Refining a nanobody against a Pseudomonas DUF7693 protein

A tryptophan presents its broad indole ring from a helix of the target, a DUF7693 domain-containing protein from Pseudomonas. It shares the binding site with a leucine and several charged and polar side chains. All structures and outcomes described here were computed, and experiments might show different effects on binding.

Target sequence: MTPTGETLFLQTNPPTQPRPALSAREVCQILRDAALQTRHLQCLDTRSPVQVDIEGWRLTLDFDGKHLRHCQSCVCPAGREGLFEDWQRYGTDPVSLLSTWELAQIERLLSEGCRST

Starting nanobody: QVQLQESGGGLVQAGGSLRLSCAASGSVGPLLMRGWYRQAPGKQRELLASIYDDGSLYYADSVKDRFTISRDNAKNTVYLQINSLKPEDTAVYYCNSVYENRYGEPEIYWGQGTQVTVSS

Computed backbone of the complex, before any changes:
């Protein structure tokens, strides 16, 4: 509820209850599915940091053309957001939670799918 | 080769429950993941729930308070408990399994599906 008499609102704010930020594990889950190829990864922007879509999840990835270092940000289809700076405060990052095999699959998909012409 | 067989579907009234089963036979390498999907006529197949070899779980937001995935490794079977069913849940339900093949690549197997029909 807005402060007394403040407005009758006014602005098109997001829902009144704040939605929680995306956790590193939630984002890792989406990357894991892309590695398994049970979700489709599409490259949206090949410039570093690369931007990808994984079935409605938008990720900005620190990928240098060979190695994926970090997920810089992610927005889920419902509009929840996760940021590297926030995950780092808890000592995690979605990419660091991937297995070696999963990471290698993602790096291959990015190398093949985000190649500039 | 791997074969998957779903069972447990059927006709149920709204508010009811079913337990779907998916038994696997065979293997082509380490199991990475098993999942449950559904597809209504004219719609795309939708991921509902996944269970990974490390025991972690995923649920789609549309079902996460009503559906529960579980497994029995001794029987090579994954289950989906589907509660509080609504007519909108009417679909063919599919399981899959993903294995790491001998080349280190993902290899996905699908079952034939089991029909779930929810009446008002």
């Amino acid at each position: 509820m807005t402060p007394t008499g403040e407005t009758l609102f006014l602005q098109t704010n997001p829902p009144t209850q704040p939605r929680p930020a995306l956790s590193a594990r939630e984002v890792c889950q989406i990357l894991r599915d892309a590695a398994l190829q049970t979700r489709h990864l599409q490259c949206l922007d090949t410039r570093s940091p690369v931007q990808v879509d994984i079935e409605g999840w938008r990720l900005t990835l620190d990928f240098d053309g060979k190695h994926l270092r970090h997920c810089q940000s992610c927005v889920c289809p419902a509009g929840r957001e996760g940021l590297f700076e926030d995950w780092q405060r808890y000592g995690t990052d979605p990419v660091s939670l991937l297995s070696t095999w999963e990471l290698a699959q993602i790096e291959r998909l990015l190398s093949e799918g985000c190649r500039s012409t | 080769q791997v074969q998957l067989q779903e069972s447990g579907g059927g006709l149920v009234q709204a508010g009811g429950s079913l337990r779907l089963s998916c038994a696997a036979s065979g293997s082509v390498g380490p199991l990475l993941m098993r999942g449950w999907y559904r597809q209504a006529p004219g719609k795309q197949r939708e991921l509902l729930a996944s269970i990974y070899d490390d025991g972690s779980l995923y649920y789609a937001d549309s079902v996460k308070d009503r559906f529960t995935i579980s497994r029995d490794n001794a029987k090579n079977t994954v289950y989906l408990q589907i509660n509080s069913l609504k007519p909108e849940d009417t679909a063919v339900y599919y399981c899959n399994s993903v294995y790491e093949n001998r080349y280190g690549e993902p290899e996905i197997y699908w079952g034939q599906g089991t029909q779930v029909t929810v009446s008002s």

Residues are numbered sequentially along each chain, not by an antibody scheme. In the starting model, the binder's Leu32, Met33, Tyr52, Val98 and Pro106 surrounded target Leu36. CDR3 lay against target Trp101, while CDR2 made polar contacts with target Gln29, Arg32, Asp33 and Arg39. This design began as the current lead, the one on which a candidate was built and against which it was judged.

The first candidate, Y58R+E100S, was predicted to weaken binding greatly. In the current lead, Tyr58 of CDR2 rested against target Gln29 and hydrogen-bonded to target Arg39, while Glu100 of CDR3 lay against target Trp101 and hydrogen-bonded to it. The candidate could not be placed reliably on the target. Repulsion between arginines and the short reach of serine were both plausible causes.

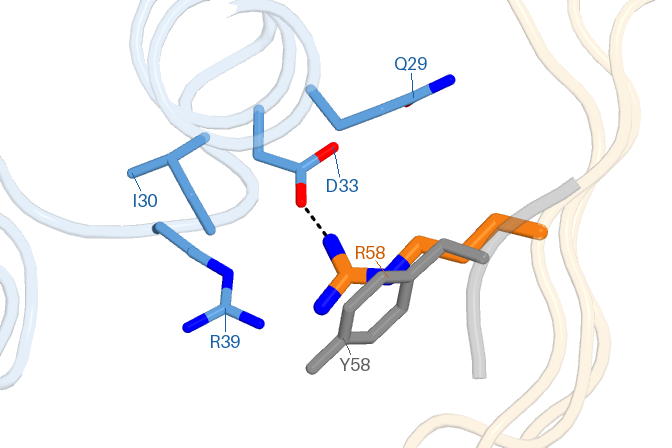
Y58R near target Gln29, Asp33 and Arg39, with the old side chain gray, the new one orange and target residues blue. Here and below, any dashes link polar atoms that lie close in one sampled model; a bond that most other predictions lack is treated as absent in the text.

M33E+P106A came out far behind in the prediction. Met33 of CDR1 had touched target Leu36, and Pro106 of CDR3 had fitted against target Leu36, Gln37 and Trp101. No dependable complex emerged. A charge beside leucine may have been costly, as may the loss of a proline ring, which both supplies nonpolar surface and stiffens a loop.

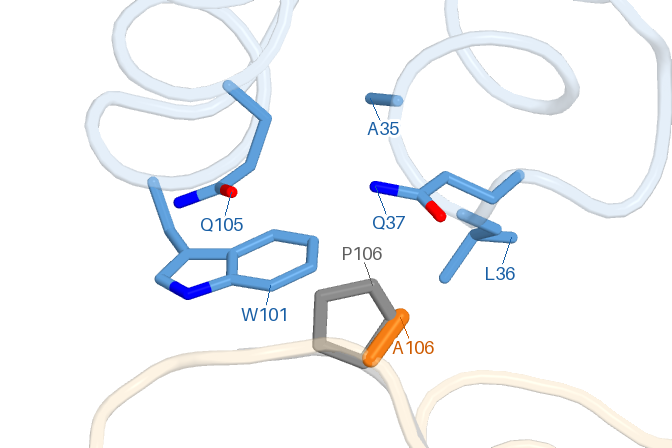
P106A overlaid on the current lead's pose, near target Leu36, Gln37 and Trp101.

Y52F+Y58F was strongly disfavored by the calculation. Both CDR2 rings remained, but without the hydroxyls suited to hydrogen bonding: binder Tyr52 had bonded to target Gln29 and Asp33, and binder Tyr58 to target Arg39. That so small a change left the binding mode uncertain suggested that at least one hydroxyl mattered.

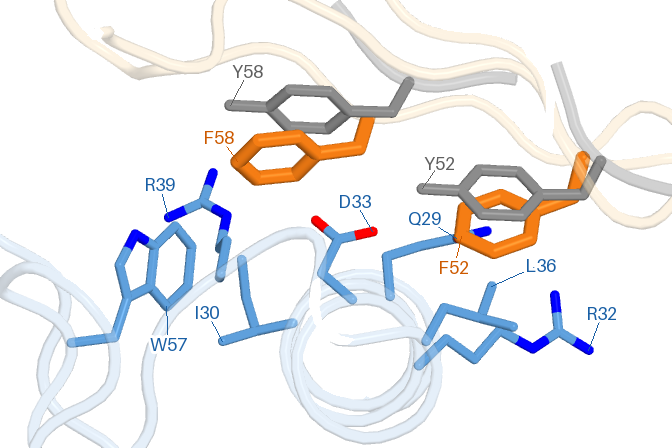
Y52F+Y58F with target Gln29, Arg32, Asp33, Leu36 and Arg39.

N96S+E100L ranked much lower. Asn96 of CDR3 had only grazed target Thr38, whereas binder Glu100 had hydrogen-bonded to target Trp101, which a leucine side chain cannot do. Without a trustworthy structure, that loss could not be distinguished from an effect of Ser96 on the base of the binder's loop.

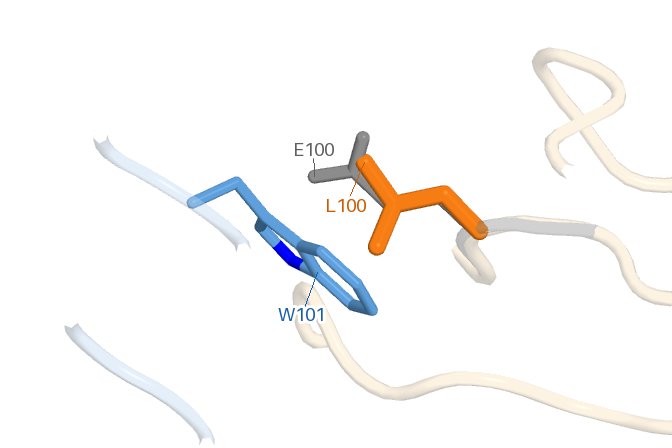
E100L overlaid on the current lead's pose, beside target Trp101.

D54Y+I108Q was expected to reduce affinity sharply. Asp54 of CDR2 had formed a salt bridge with target Arg32, and Ile108 of CDR3 had lightly brushed target Leu36, Gln37 and Thr38. The new contacts were uncertain. Since neutral tyrosine cannot preserve a charge pair, the salt bridge was a reasonable suspect, although it was not tested alone.

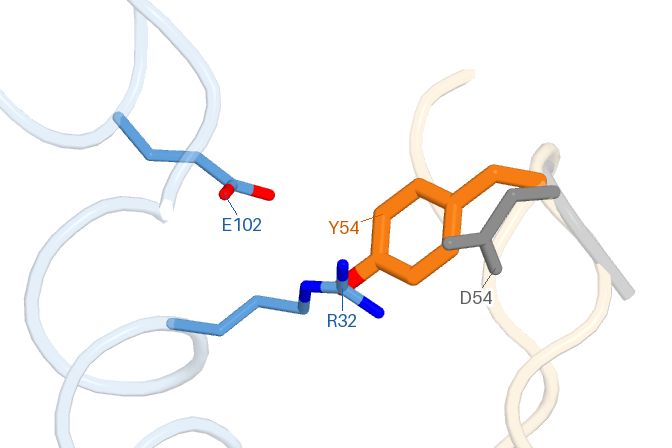
D54Y superimposed on the current lead's pose, with target Arg32 and Glu102.

Y58I+G104D fell far behind in the prediction. Binder Tyr58 had contacted target Gln29 and Arg39, and Gly104 of CDR3 had hydrogen-bonded through its backbone to target Trp101. The candidate had no well-defined placement. Glycine allows backbone angles that other residues resist, so aspartate might have distorted the loop, while isoleucine lacked the tyrosine's ring and hydroxyl.

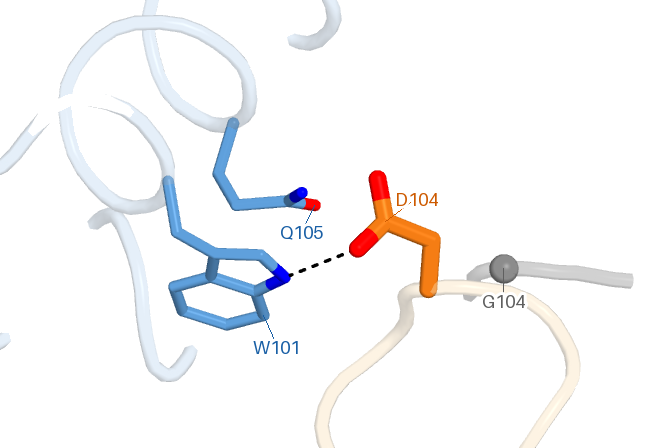
G104D with target Trp101 and Gln105.

The calculation heavily disfavored M33N+P106V. Both original binder residues had leaned on target Leu36, and the proline had also met target Gln37 and Trp101. No reliable new contacts could be assigned. Valine retained nonpolar character, so either that was an inadequate substitute for proline's shape, or the short, polar asparagine was harmful, or both.

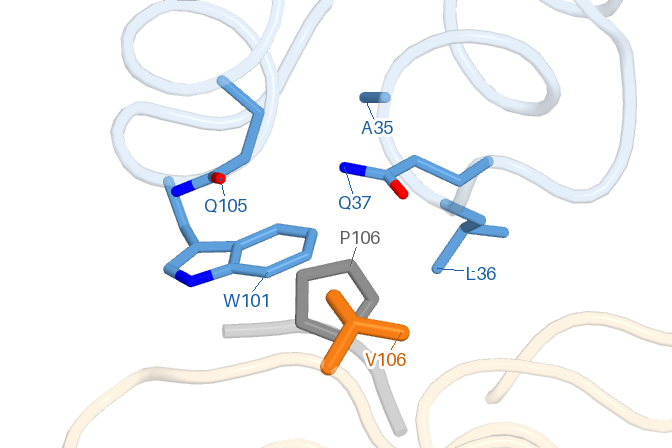
P106V overlaid on the current lead's pose, near target Leu36, Gln37 and Trp101.

M33Q+I108V ranked far lower. Binder Gln33 kept methionine's contact with target Leu36, and binder Val108 still skimmed target Leu36 and Gln37 but no longer reached Thr38. Elsewhere, the hydrogen bond from binder Glu100 to target Trp101 disappeared. A shift in CDR3 was possible, but these modest changes did not fully explain so large a drop.

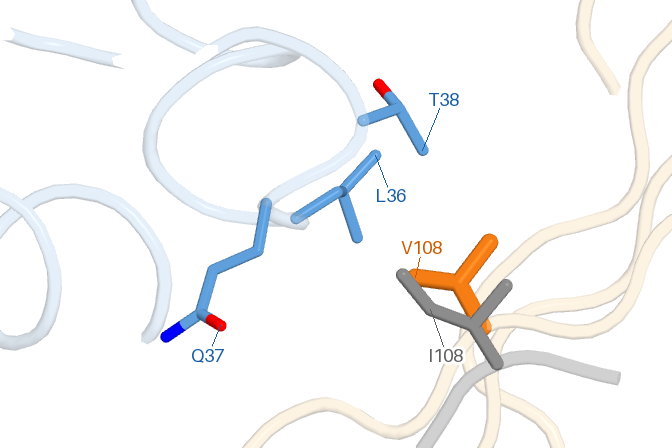
I108V with target Leu36, Gln37 and Thr38.

L32N+E100Y was predicted to weaken binding severely. Leu32 of CDR1 had spanned target Leu36 and Trp101, and binder Glu100 had met the same tryptophan. The model gave no convincing arrangement for the candidate. Asparagine was probably a poor partner for two hydrophobic side chains, and tyrosine may have crowded the indole.

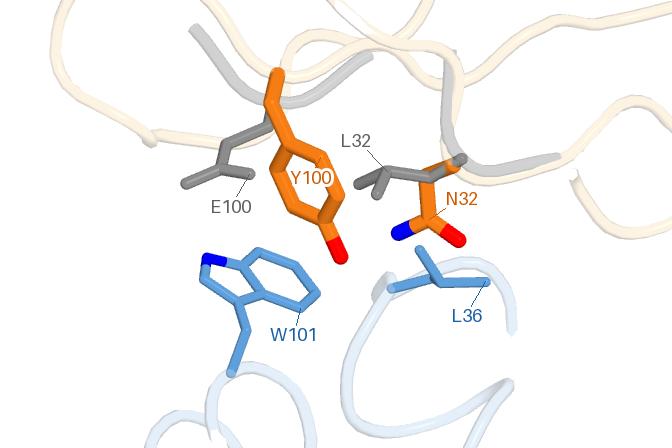
L32N+E100Y superimposed on the current lead's pose, with target Leu36 and Trp101.

M33Q+E105I came out behind in the prediction. Binder Gln33 again lay against target Leu36. In CDR3, Glu105 had scarcely reached target Trp101, whereas the new isoleucine rested on target Arg108. Gaining that contact was not enough, and the contacts offered no clear reason for the decline.

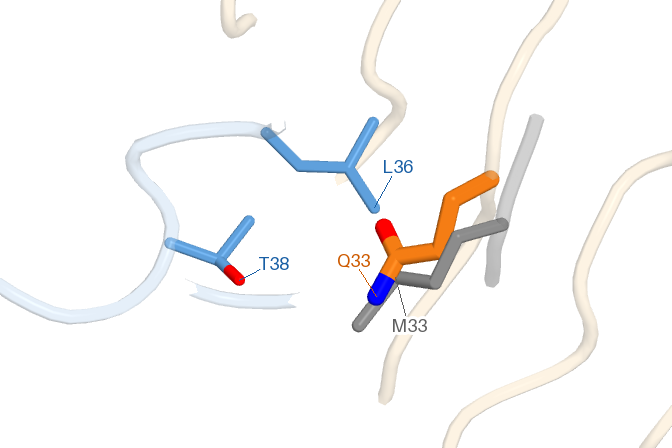
M33Q with target Leu36 and Thr38.

S56Y+V98A was expected to reduce affinity greatly. Ser56 of CDR2 had hydrogen-bonded to target Arg32, and Val98 of CDR3 had helped enclose target Leu36. Alanine may have left a gap beside that leucine, but with the complex unresolved, the tyrosine's own effect remained unknown.

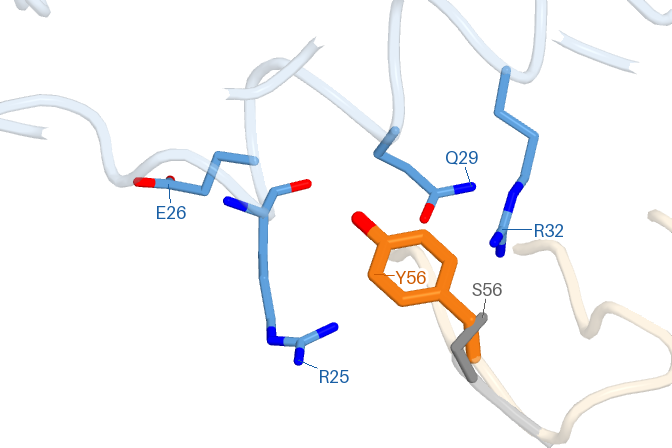
S56Y overlaid on the current lead's pose, near target Arg25, Gln29 and Arg32.

Y52F+P106R was strongly disfavored by the calculation. Phenylalanine could not reproduce the hydrogen bonds from binder Tyr52 to target Gln29 and Asp33. Arginine brought length and charge where binder Pro106 had nestled against target Leu36 and Trp101. Either change could have accounted for the lack of a credible docked structure.

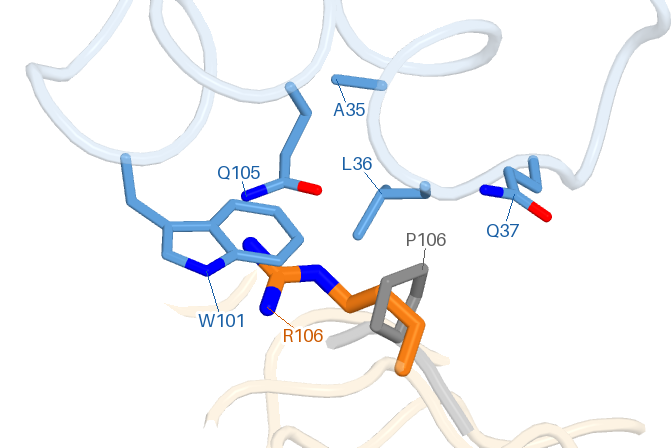
P106R superimposed on the current lead's pose, with target Leu36, Gln37 and Trp101.

M33I+P106S ranked much lower. Both binder positions had bordered target Leu36, and their new contacts could not be established. Isoleucine is hydrophobic like methionine, though branched, while serine is small and polar. The result added to the suspicion that the proline was important, although every replacement of it had come with another change.

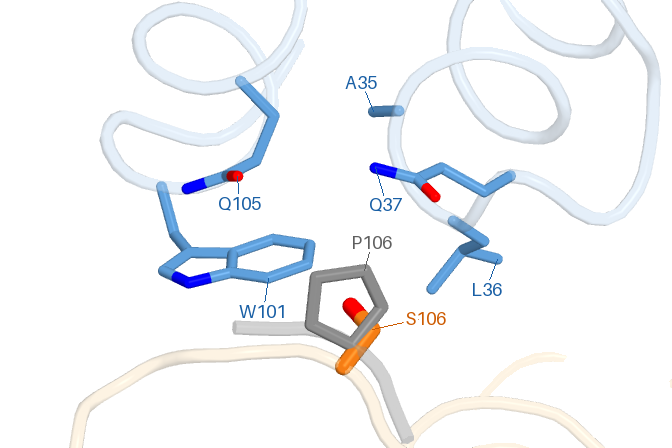
P106S overlaid on the current lead's pose, near target Leu36, Gln37 and Trp101.

M33Q+V98A was predicted to weaken binding by a wide margin. Both original side chains had touched target Leu36, and the candidate found no reliable orientation. Because earlier candidates with binder Gln33 had kept a defined pose, while both with Ala98 had not, trimming the valine seemed the likelier cause of that loss. The starting design remained the current lead.

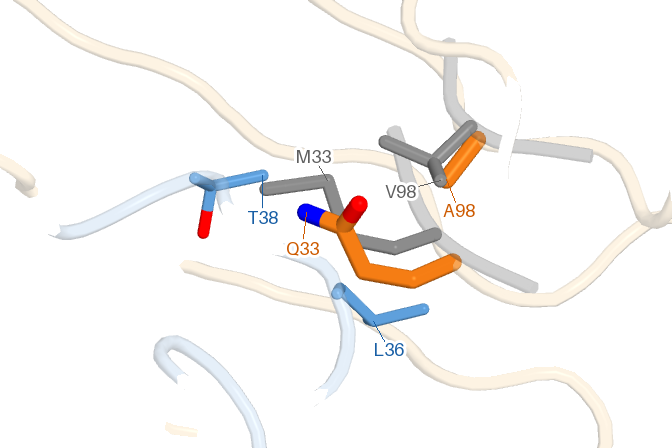
M33Q+V98A with target Leu36 and Thr38.

S56W+E105Y was predicted to strengthen binding. Where binder Ser56 had hydrogen-bonded to target Arg32, tryptophan spread over target Arg25, Cys28 and Arg32 and hydrogen-bonded to target Gln29. Binder Tyr105 lay against target Arg108, replacing glutamate's faint contact with target Trp101. The backbone of binder Leu57 also gained a hydrogen bond to target Arg25, although binder Tyr52 lost its contacts with target Gln29.

Aromatic rings pair well with arginine's flat, charged end and aliphatic stem, which may explain the gain, though neither replacement could be credited alone. The earlier tyrosine at binder position 56 had offered a smaller ring and had been accompanied by V98A. Both new replacements were carried forward in the current lead.

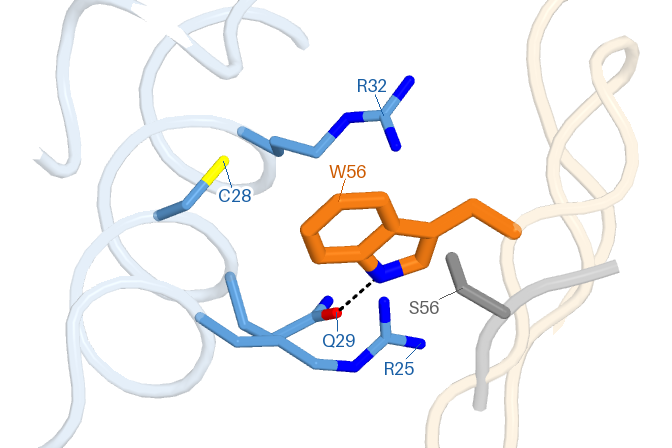
S56W with target Arg25, Cys28, Gln29 and Arg32.

M33Q+E100M came out ahead of that lead in the prediction. Binder Gln33 preserved the contact with target Leu36 and added a hydrogen bond to target Asp33. Binder Met100 stayed against target Trp101 without glutamate's hydrogen bond, and binder Tyr52 gained a bond to the backbone of target Asp33.

M33Q had appeared in three lower-ranking candidates, none showing its bond to the aspartate, so any benefit probably depended on the surrounding sequence. Flexible methionine may also have suited the indole better than serine, leucine or tyrosine, though each had been paired with a different replacement. Both changes were kept.

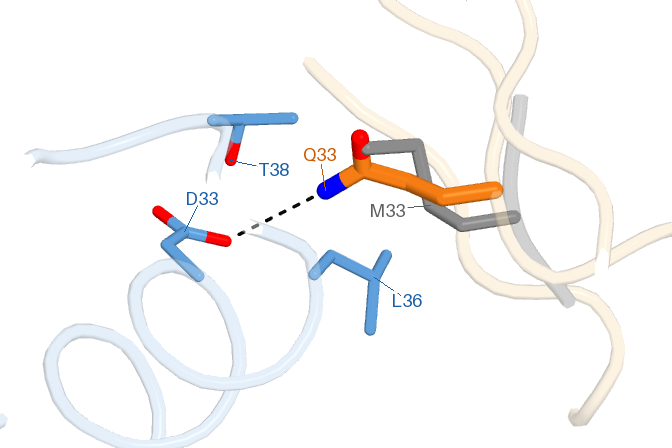
M33Q with target Asp33, Leu36 and Thr38.

The best design overall was therefore M33Q+S56W+E100M+E105Y, which ranked far higher than the start and had a confidently predicted interface.

Final nanobody: QVQLQESGGGLVQAGGSLRLSCAASGSVGPLLQRGWYRQAPGKQRELLASIYDDGWLYYADSVKDRFTISRDNAKNTVYLQINSLKPEDTAVYYCNSVYMNRYGYPEIYWGQGTQVTVSS

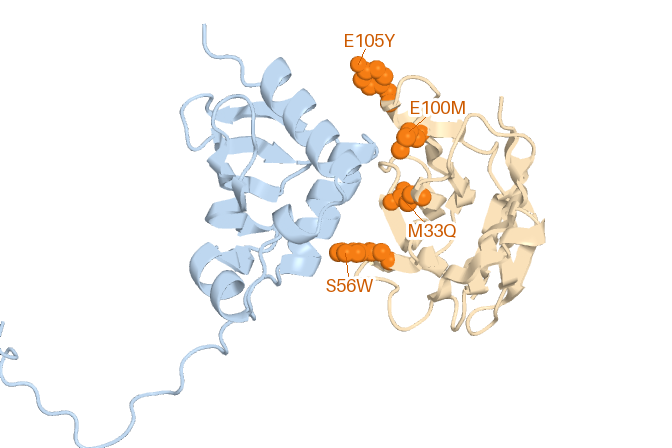
The final complex, with the target pale blue, the binder pale orange and side chains that differ from the start as orange spheres.

The predictions favored a binder that covered target Leu36 and Trp101 with closely fitting nonpolar side chains, here Leu32, Val98, Met100 and Pro106, supported by a backbone hydrogen bond from binder Gly104. Beside this patch they favored matched polar groups: the amide of binder Gln33 and the hydroxyl of binder Tyr52 for target Asp33, and the carboxylate of binder Asp54 for target Arg32. At the flanks, the preferred design set aromatic rings against arginines, with binder Trp56 on target Arg25 and Arg32 and binder Tyr105 on target Arg108, and kept binder Tyr58 against target Gln29.

Because replacements came in pairs, the role of each position remained an inference. With that caution, the predictions argued against shrinking the nonpolar side chains around target Leu36 or introducing charge there, replacing binder Pro106 or Gly104, stripping the hydroxyls from the contacting CDR2 tyrosines, and giving up the salt bridge to target Arg32.